Client: My target is a nitroreductase family deazaflavin-dependent oxidoreductase from the Terrabacteria group, possibly one domain of it: MSDATATALAQDRVIDITTIGRRSGEPRRIEIWFHRLDGRYYITGTPVKPRDWYANLVANPAFTFHLKETATADLPAVARPITDPAEREKVFTGLLAPLTEFTSKPGLEQEVWVAKSPLVEVTFA

My starting design is a 77-residue minibinder: QRMTKREKYENARRARRELLARAGPEQAGWMARLDLLIGLYAAQVSESENDNVEDEDERLFFEAIESSRRAARRALQ

What is the site like?

Consultant: Binder helix 1 lies by the target's Glu31 and Trp33. Helix 2 runs past target Arg13, Trp33 and Leu99 toward the Arg51 loop, and helix 3 faces target Phe102. All structures here, and every verdict on whether binding rises, falls or holds, are computed rather than measured.

Client: What does tyrosine in place of binder Arg13 do?

Consultant: This helix 1 arginine touches target Val14 and forms a salt bridge with Glu31. Predicted affinity decreases. Tyrosine meets target Val14 and Trp33 and hydrogen-bonds to Glu69, which apparently cannot replace the charge pair.

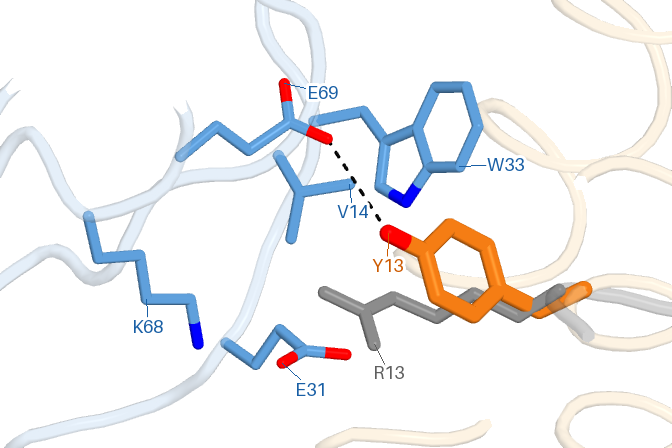
Tyrosine (orange) in place of binder Arg13 (gray), with target residues including Val14, Glu31, Trp33 and Glu69 in blue. Each close-up shows one of several predicted models, with close polar atoms joined by dashes; only those that persist from model to model count as bonds in the text.

Client: And lysine in place of Arg33?

Consultant: That helix 2 arginine rests on target Leu99 and pairs with Glu101. The mutation is predicted to be neutral, so the parent stays. Lysine touches target Pro98 and Leu99 without the salt bridge, suggesting that bridge is dispensable.

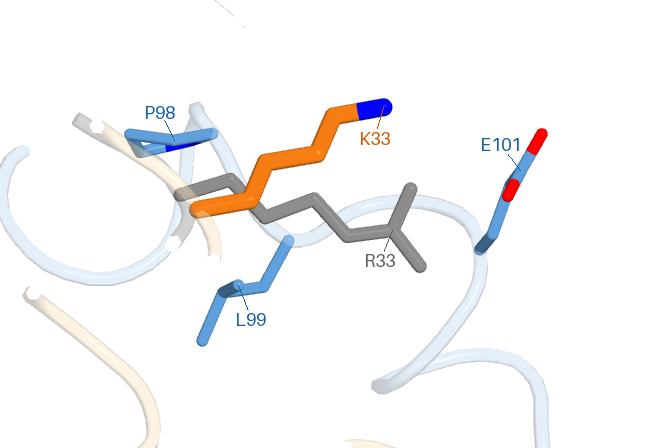
Lysine in place of Arg33, by target Pro98, Leu99 and Glu101.

Client: What about lysine in place of Glu47, with aspartate in place of Leu60?

Consultant: Glu47, on helix 2, hydrogen-bonds to the target backbone at Asp52 and Trp53, while Leu60, on helix 3, grazes target Phe102. The pair is computed to be unfavorable. No reliable pose emerges. Lysine cannot accept hydrogen bonds, but either mutation could be responsible.

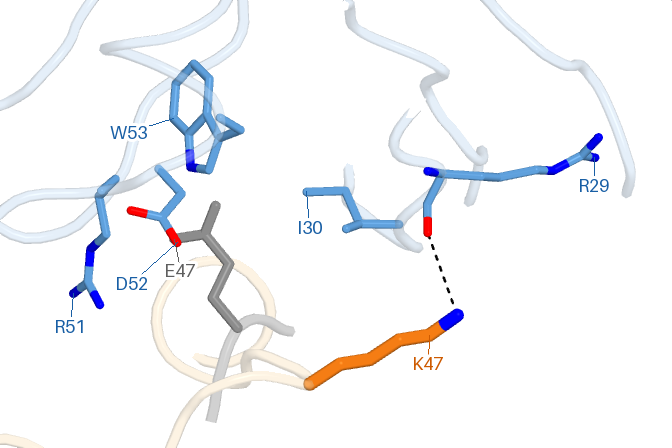
Lysine in place of Glu47, near target Arg51, Asp52 and Trp53.

Client: Leucine in place of Tyr9?

Consultant: From helix 1, Tyr9 hydrogen-bonds to target Glu31 and Trp33. Predicted affinity decreases sharply. The binder's placement becomes uncertain, plausibly because leucine has neither the reach nor the hydroxyl for those bonds.

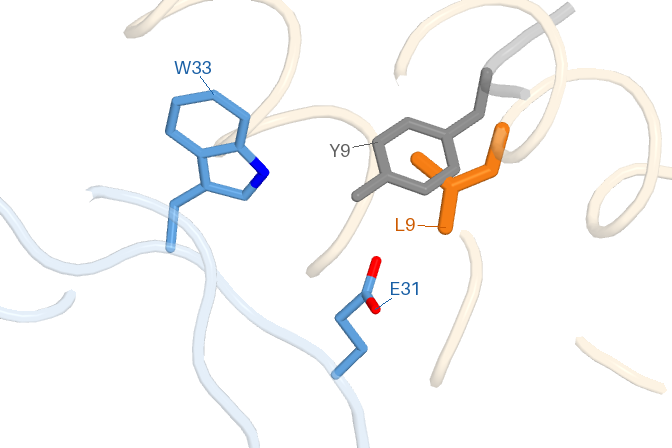
Leucine in place of Tyr9, with target Glu31 and Trp33.

Client: How about aspartate in place of Ala43, plus valine in place of Asp57?

Consultant: Ala43, on helix 2, touches target Ile32, and Asp57, on helix 3, touches target Val48. This design is computed to be favorable and becomes the parent. Asp43 forms a salt bridge with target Arg51, and Val57 sits against target Val48 and Leu108. The new charge pair, the better nonpolar match or both may outweigh losses elsewhere, including binder Arg33's salt bridge.

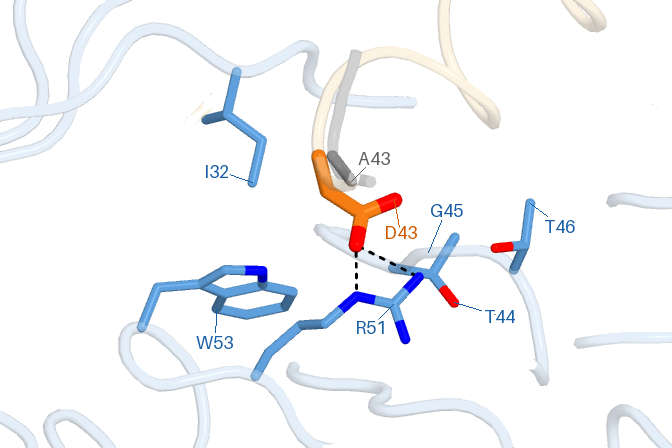
Aspartate in place of Ala43, among target Ile32, Gly45, Arg51 and Trp53.

Client: What happens with lysine in place of binder Arg13?

Consultant: The arginine's partners are still target Val14 and Glu31. Predicted affinity increases, and the mutation is carried forward. Lysine keeps the Glu31 bridge and now leans on target Trp33. Tyrosine reaches that ring too, so the advantage probably lies in combining this contact with positive charge.

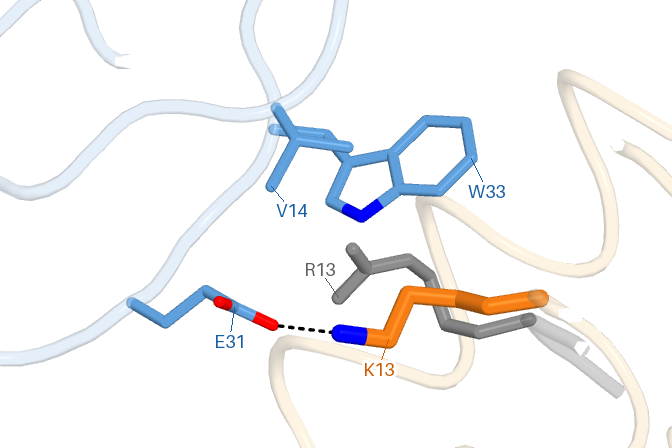
Lysine in place of binder Arg13, beside target Val14, Glu31 and Trp33.

Client: Aspartate in place of Phe61?

Consultant: This helix 3 ring nestles among target Thr46, Phe102 and Trp113. The mutation is predicted to be strongly deleterious. It yields no dependable pose, likely because burying a carboxylate in this largely nonpolar patch is costly.

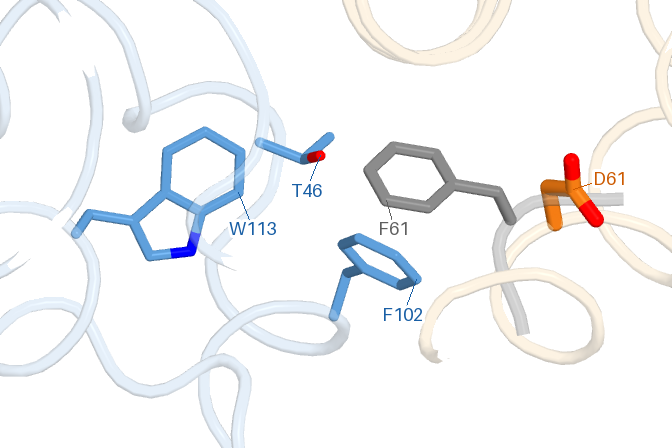
Aspartate in place of Phe61, overlaid on the parent's pose with target Thr46, Phe102 and Trp113.

Client: And isoleucine in place of Leu36, with asparagine in place of Asp43?

Consultant: Leu36, on helix 2, touches target Pro98 and Leu99. Asp43 meets target Gly45, pairs with Arg51 and hydrogen-bonds to Trp53. Predicted affinity decreases. Isoleucine keeps leucine's partners, whereas asparagine bonds instead to the target backbone at Trp33 and Thr44. The lost salt bridge is a plausible cause, though the two mutations are not separated.

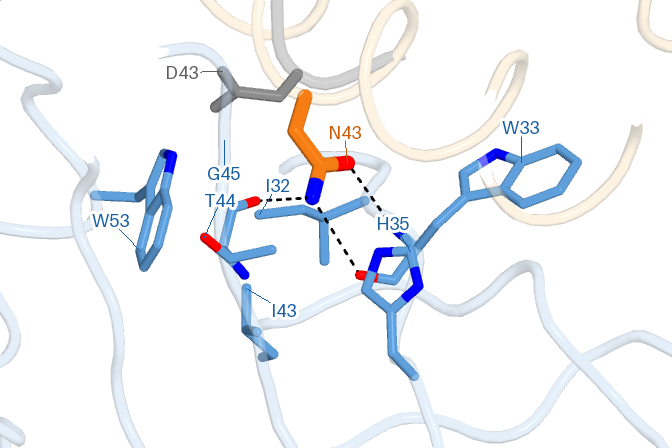
Asparagine in place of Asp43, near target Ile32, Trp33, Thr44 and Trp53.

Client: Tryptophan in place of Asp35?

Consultant: Asp35, on helix 2, forms a salt bridge with the target's Arg13. The change is computed to be highly unfavorable. The binder cannot be placed with confidence, perhaps because a bulky neutral ring replaces the complementary charge.

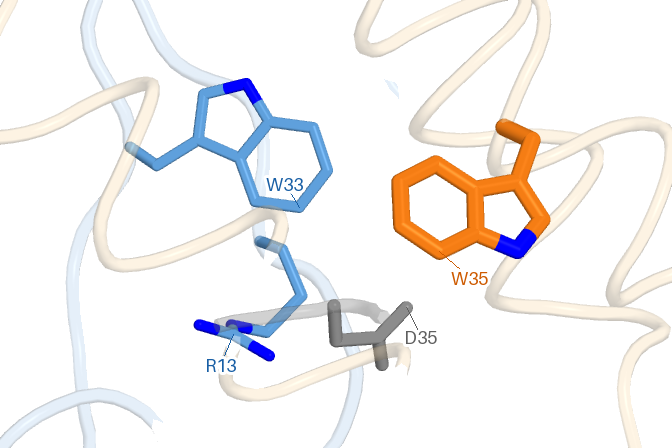
Tryptophan in place of Asp35, overlaid on the parent's pose with target Arg13 and Trp33.

Client: What about tyrosine in place of both Arg33 and Ser46?

Consultant: In this parent, Arg33 touches target Leu99 and bonds to the backbone of Pro98. Ser46, further along helix 2, touches target Ile30. Predicted affinity decreases greatly. Tyr33 keeps only the Leu99 contact, and Tyr46 shifts to target Glu31. The lost bond or the added bulk at position 46 could be to blame.

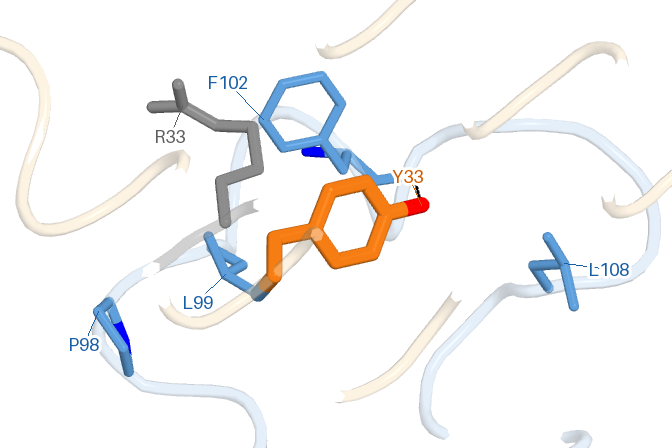
Tyrosine in place of Arg33, by target Pro98, Leu99 and Phe102.

Client: Glutamate in place of Phe61?

Consultant: The ring's neighbors remain target Thr46, Phe102 and Trp113. This design is predicted to be severely deleterious. Glutamate only brushes Thr46, and binder Val57 and Leu60 lose target Leu108. Even on a longer side chain, negative charge seems unsuited to the patch.

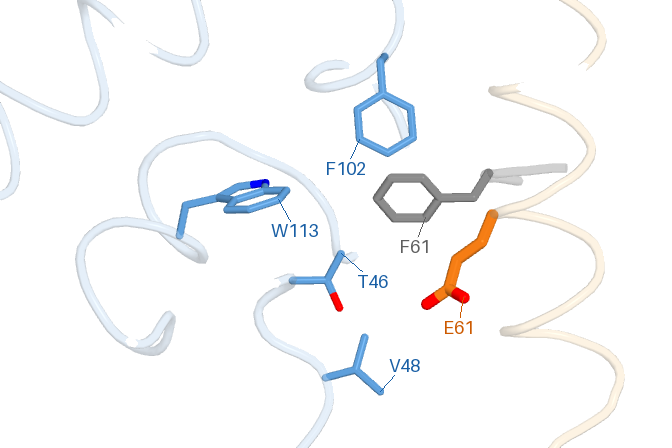
Glutamate in place of Phe61, with target Thr46, Phe102 and Trp113.

Client: Histidine in place of Leu40?

Consultant: Leu40, midway along helix 2, lies against target Gly45 and Trp113. There is a large decrease in predicted affinity. With no trustworthy pose, I can only infer that a rigid, polar ring fits this spot poorly.

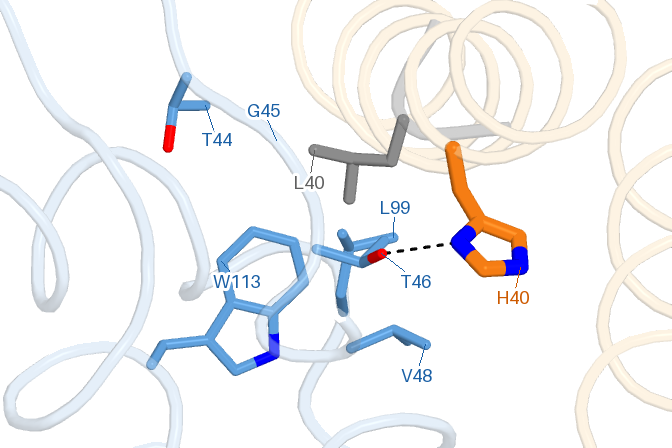
Histidine in place of Leu40, near target Gly45, Thr46 and Trp113.

Client: How does threonine in place of Ser48 fare with tyrosine in place of Phe61?

Consultant: Ser48, in a loop, skims target Lys49, while Phe61 has its contacts with target Thr46, Phe102 and Trp113. The combination is computed to be very unfavorable. Thr48 makes no lasting contact, and Tyr61 scarcely reaches Phe102. The patch may not accommodate a hydroxyl, but threonine could contribute too.

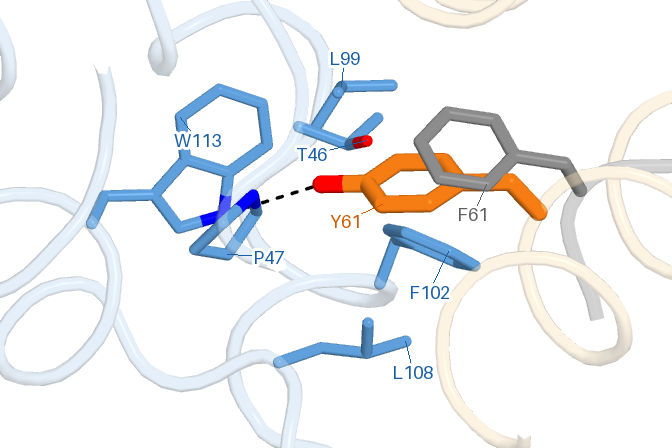
Tyrosine in place of Phe61, with target Thr46, Phe102, Leu108 and Trp113.

Client: Aspartate in place of Glu47?

Consultant: Glu47 touches target Arg51 and bonds to the backbone of Asp52 and Trp53, despite Asp52's like charge. Predicted affinity is essentially unchanged, and the parent stays. Aspartate keeps the Asp52 bond, and binder Arg33 regains target Glu101. A shorter acid appears adequate.

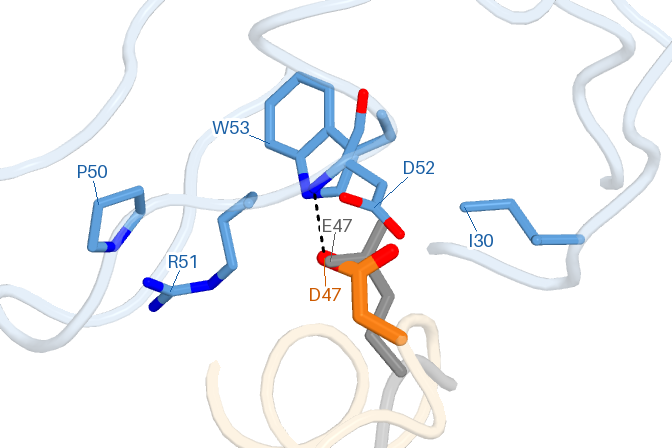
Aspartate in place of Glu47, beside target Arg51, Asp52 and Trp53.

Client: Leucine in place of Phe61?

Consultant: Phenylalanine again starts against target Thr46, Phe102 and Trp113. The mutation is predicted to be strongly beneficial, and this design becomes the parent. Leucine touches only Phe102, while binder Leu40 gains target Thr46 and binder Arg33 pairs with target Glu101. These contacts do not readily explain so large a gain. Perhaps a smaller, still nonpolar side chain lets the helices settle better.

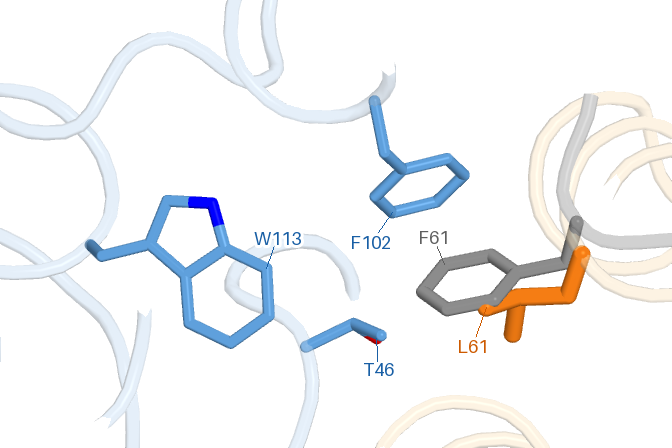
Leucine in place of Phe61, with target Thr46, Phe102 and Trp113.

Client: What of tyrosine in place of Asp35, with glutamine in place of Glu47?

Consultant: Asp35 pairs with target Arg13 and touches Trp33, and Glu47 holds the target backbone at Asp52 and Trp53. Predicted affinity decreases steeply. Tyr35 merely touches target Arg13, and Gln47 target Arg51. The lost salt bridge and backbone bonds could both matter.

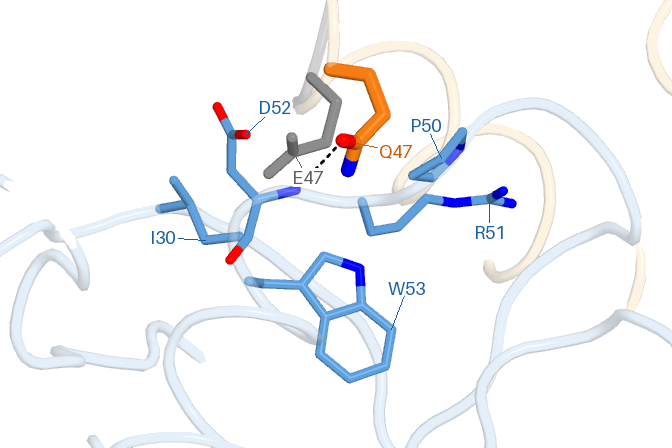
Glutamine in place of Glu47, near target Arg51, Asp52 and Trp53.

Client: Lysine in place of Ala64?

Consultant: Ala64, on helix 3, has only a glancing contact with target Phe102. The mutation is computed to be unfavorable. Lysine gains a salt bridge to target Glu101, while binder Asp35 loses target Trp33. The cause is unclear, though exposed salt bridges often contribute little.

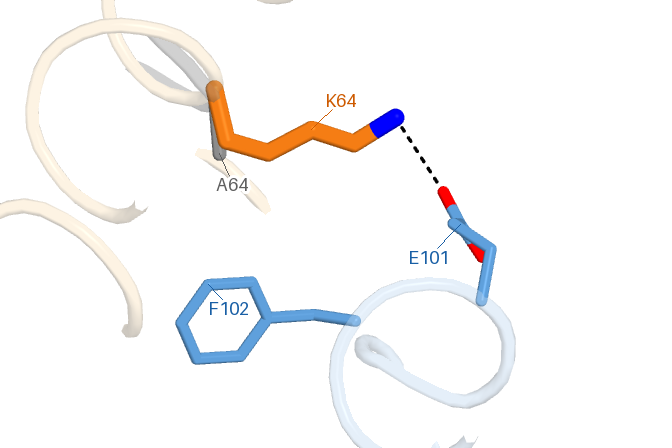
Lysine in place of Ala64, by target Glu101 and Phe102.

Client: Phenylalanine in place of Leu36?

Consultant: Leu36 rests on target Pro98 and Leu99. The design is predicted to be markedly deleterious. The ring reaches target His35, Thr44, Leu95, Leu96, Leu99 and Trp113, but binder Ala42 loses target Trp33 and binder Val57 loses target Thr46. Making room for it may displace the rest of the interface.

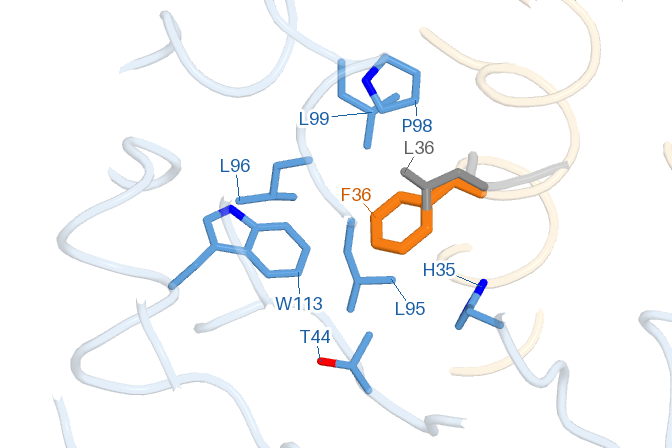
Phenylalanine in place of Leu36, among target His35, Leu95, Leu99 and Trp113.

Client: And tyrosine in place of Asp35 on its own?

Consultant: The aspartate contacts target Arg13 and Trp33. Predicted affinity decreases greatly, and no convincing pose results. This mutation thus suffices for a large loss even with Glu47 intact. As with tryptophan, lost charge or added bulk is the likely reason.

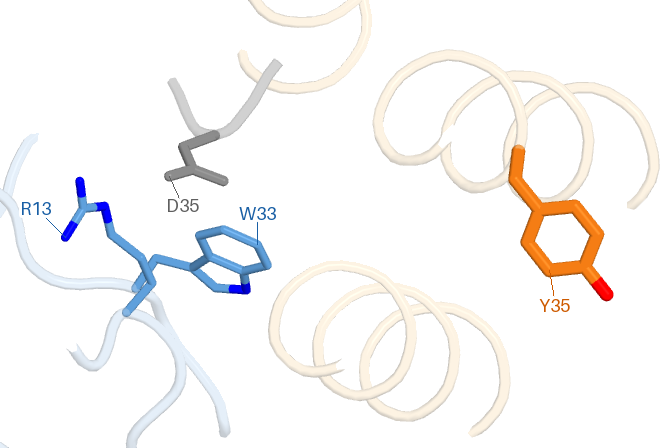
Tyrosine in place of Asp35, overlaid on the parent's pose with target Arg13 and Trp33.

Client: Which design comes out best?

Consultant: The one carrying Lys13, Asp43, Val57 and Leu61. Its modelled interface is confident, and its predicted affinity is far above that of the start. Its sequence is: QRMTKREKYENAKRARRELLARAGPEQAGWMARLDLLIGLYADQVSESENDNVEDEVERLLFEAIESSRRAARRALQ

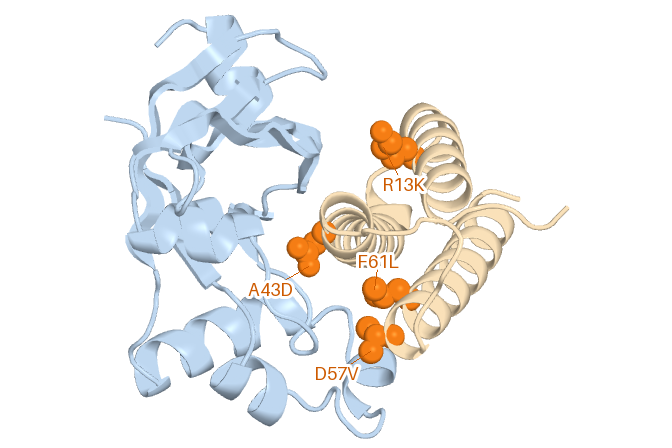
The whole final complex, with the target pale blue, the binder pale orange and the side chains that differ from the start as orange spheres.

Client: So what does this target want from a binder?

Consultant: On helix 1, the predictions favor Tyr9 and Lys13, both engaging target Glu31 and Trp33. On helix 2, they favor acids: Asp35 for target Arg13, probably Asp43 for target Arg51, and glutamate or aspartate at 47 for the target backbone around Asp52. For the nonpolar surface around target Val48, Leu99, Phe102 and Trp113, they favor moderately sized aliphatic side chains, with leucine at binder positions 36, 40 and 61 and possibly valine at 57. Binder position 33 accepts arginine or lysine.

They disfavor binders with leucine at 9, aromatic rings at 13, 35 or 36, histidine at 40, acids at 61 or lysine at 64. Overall, matching charge and size counts for more in these predictions than adding contacts.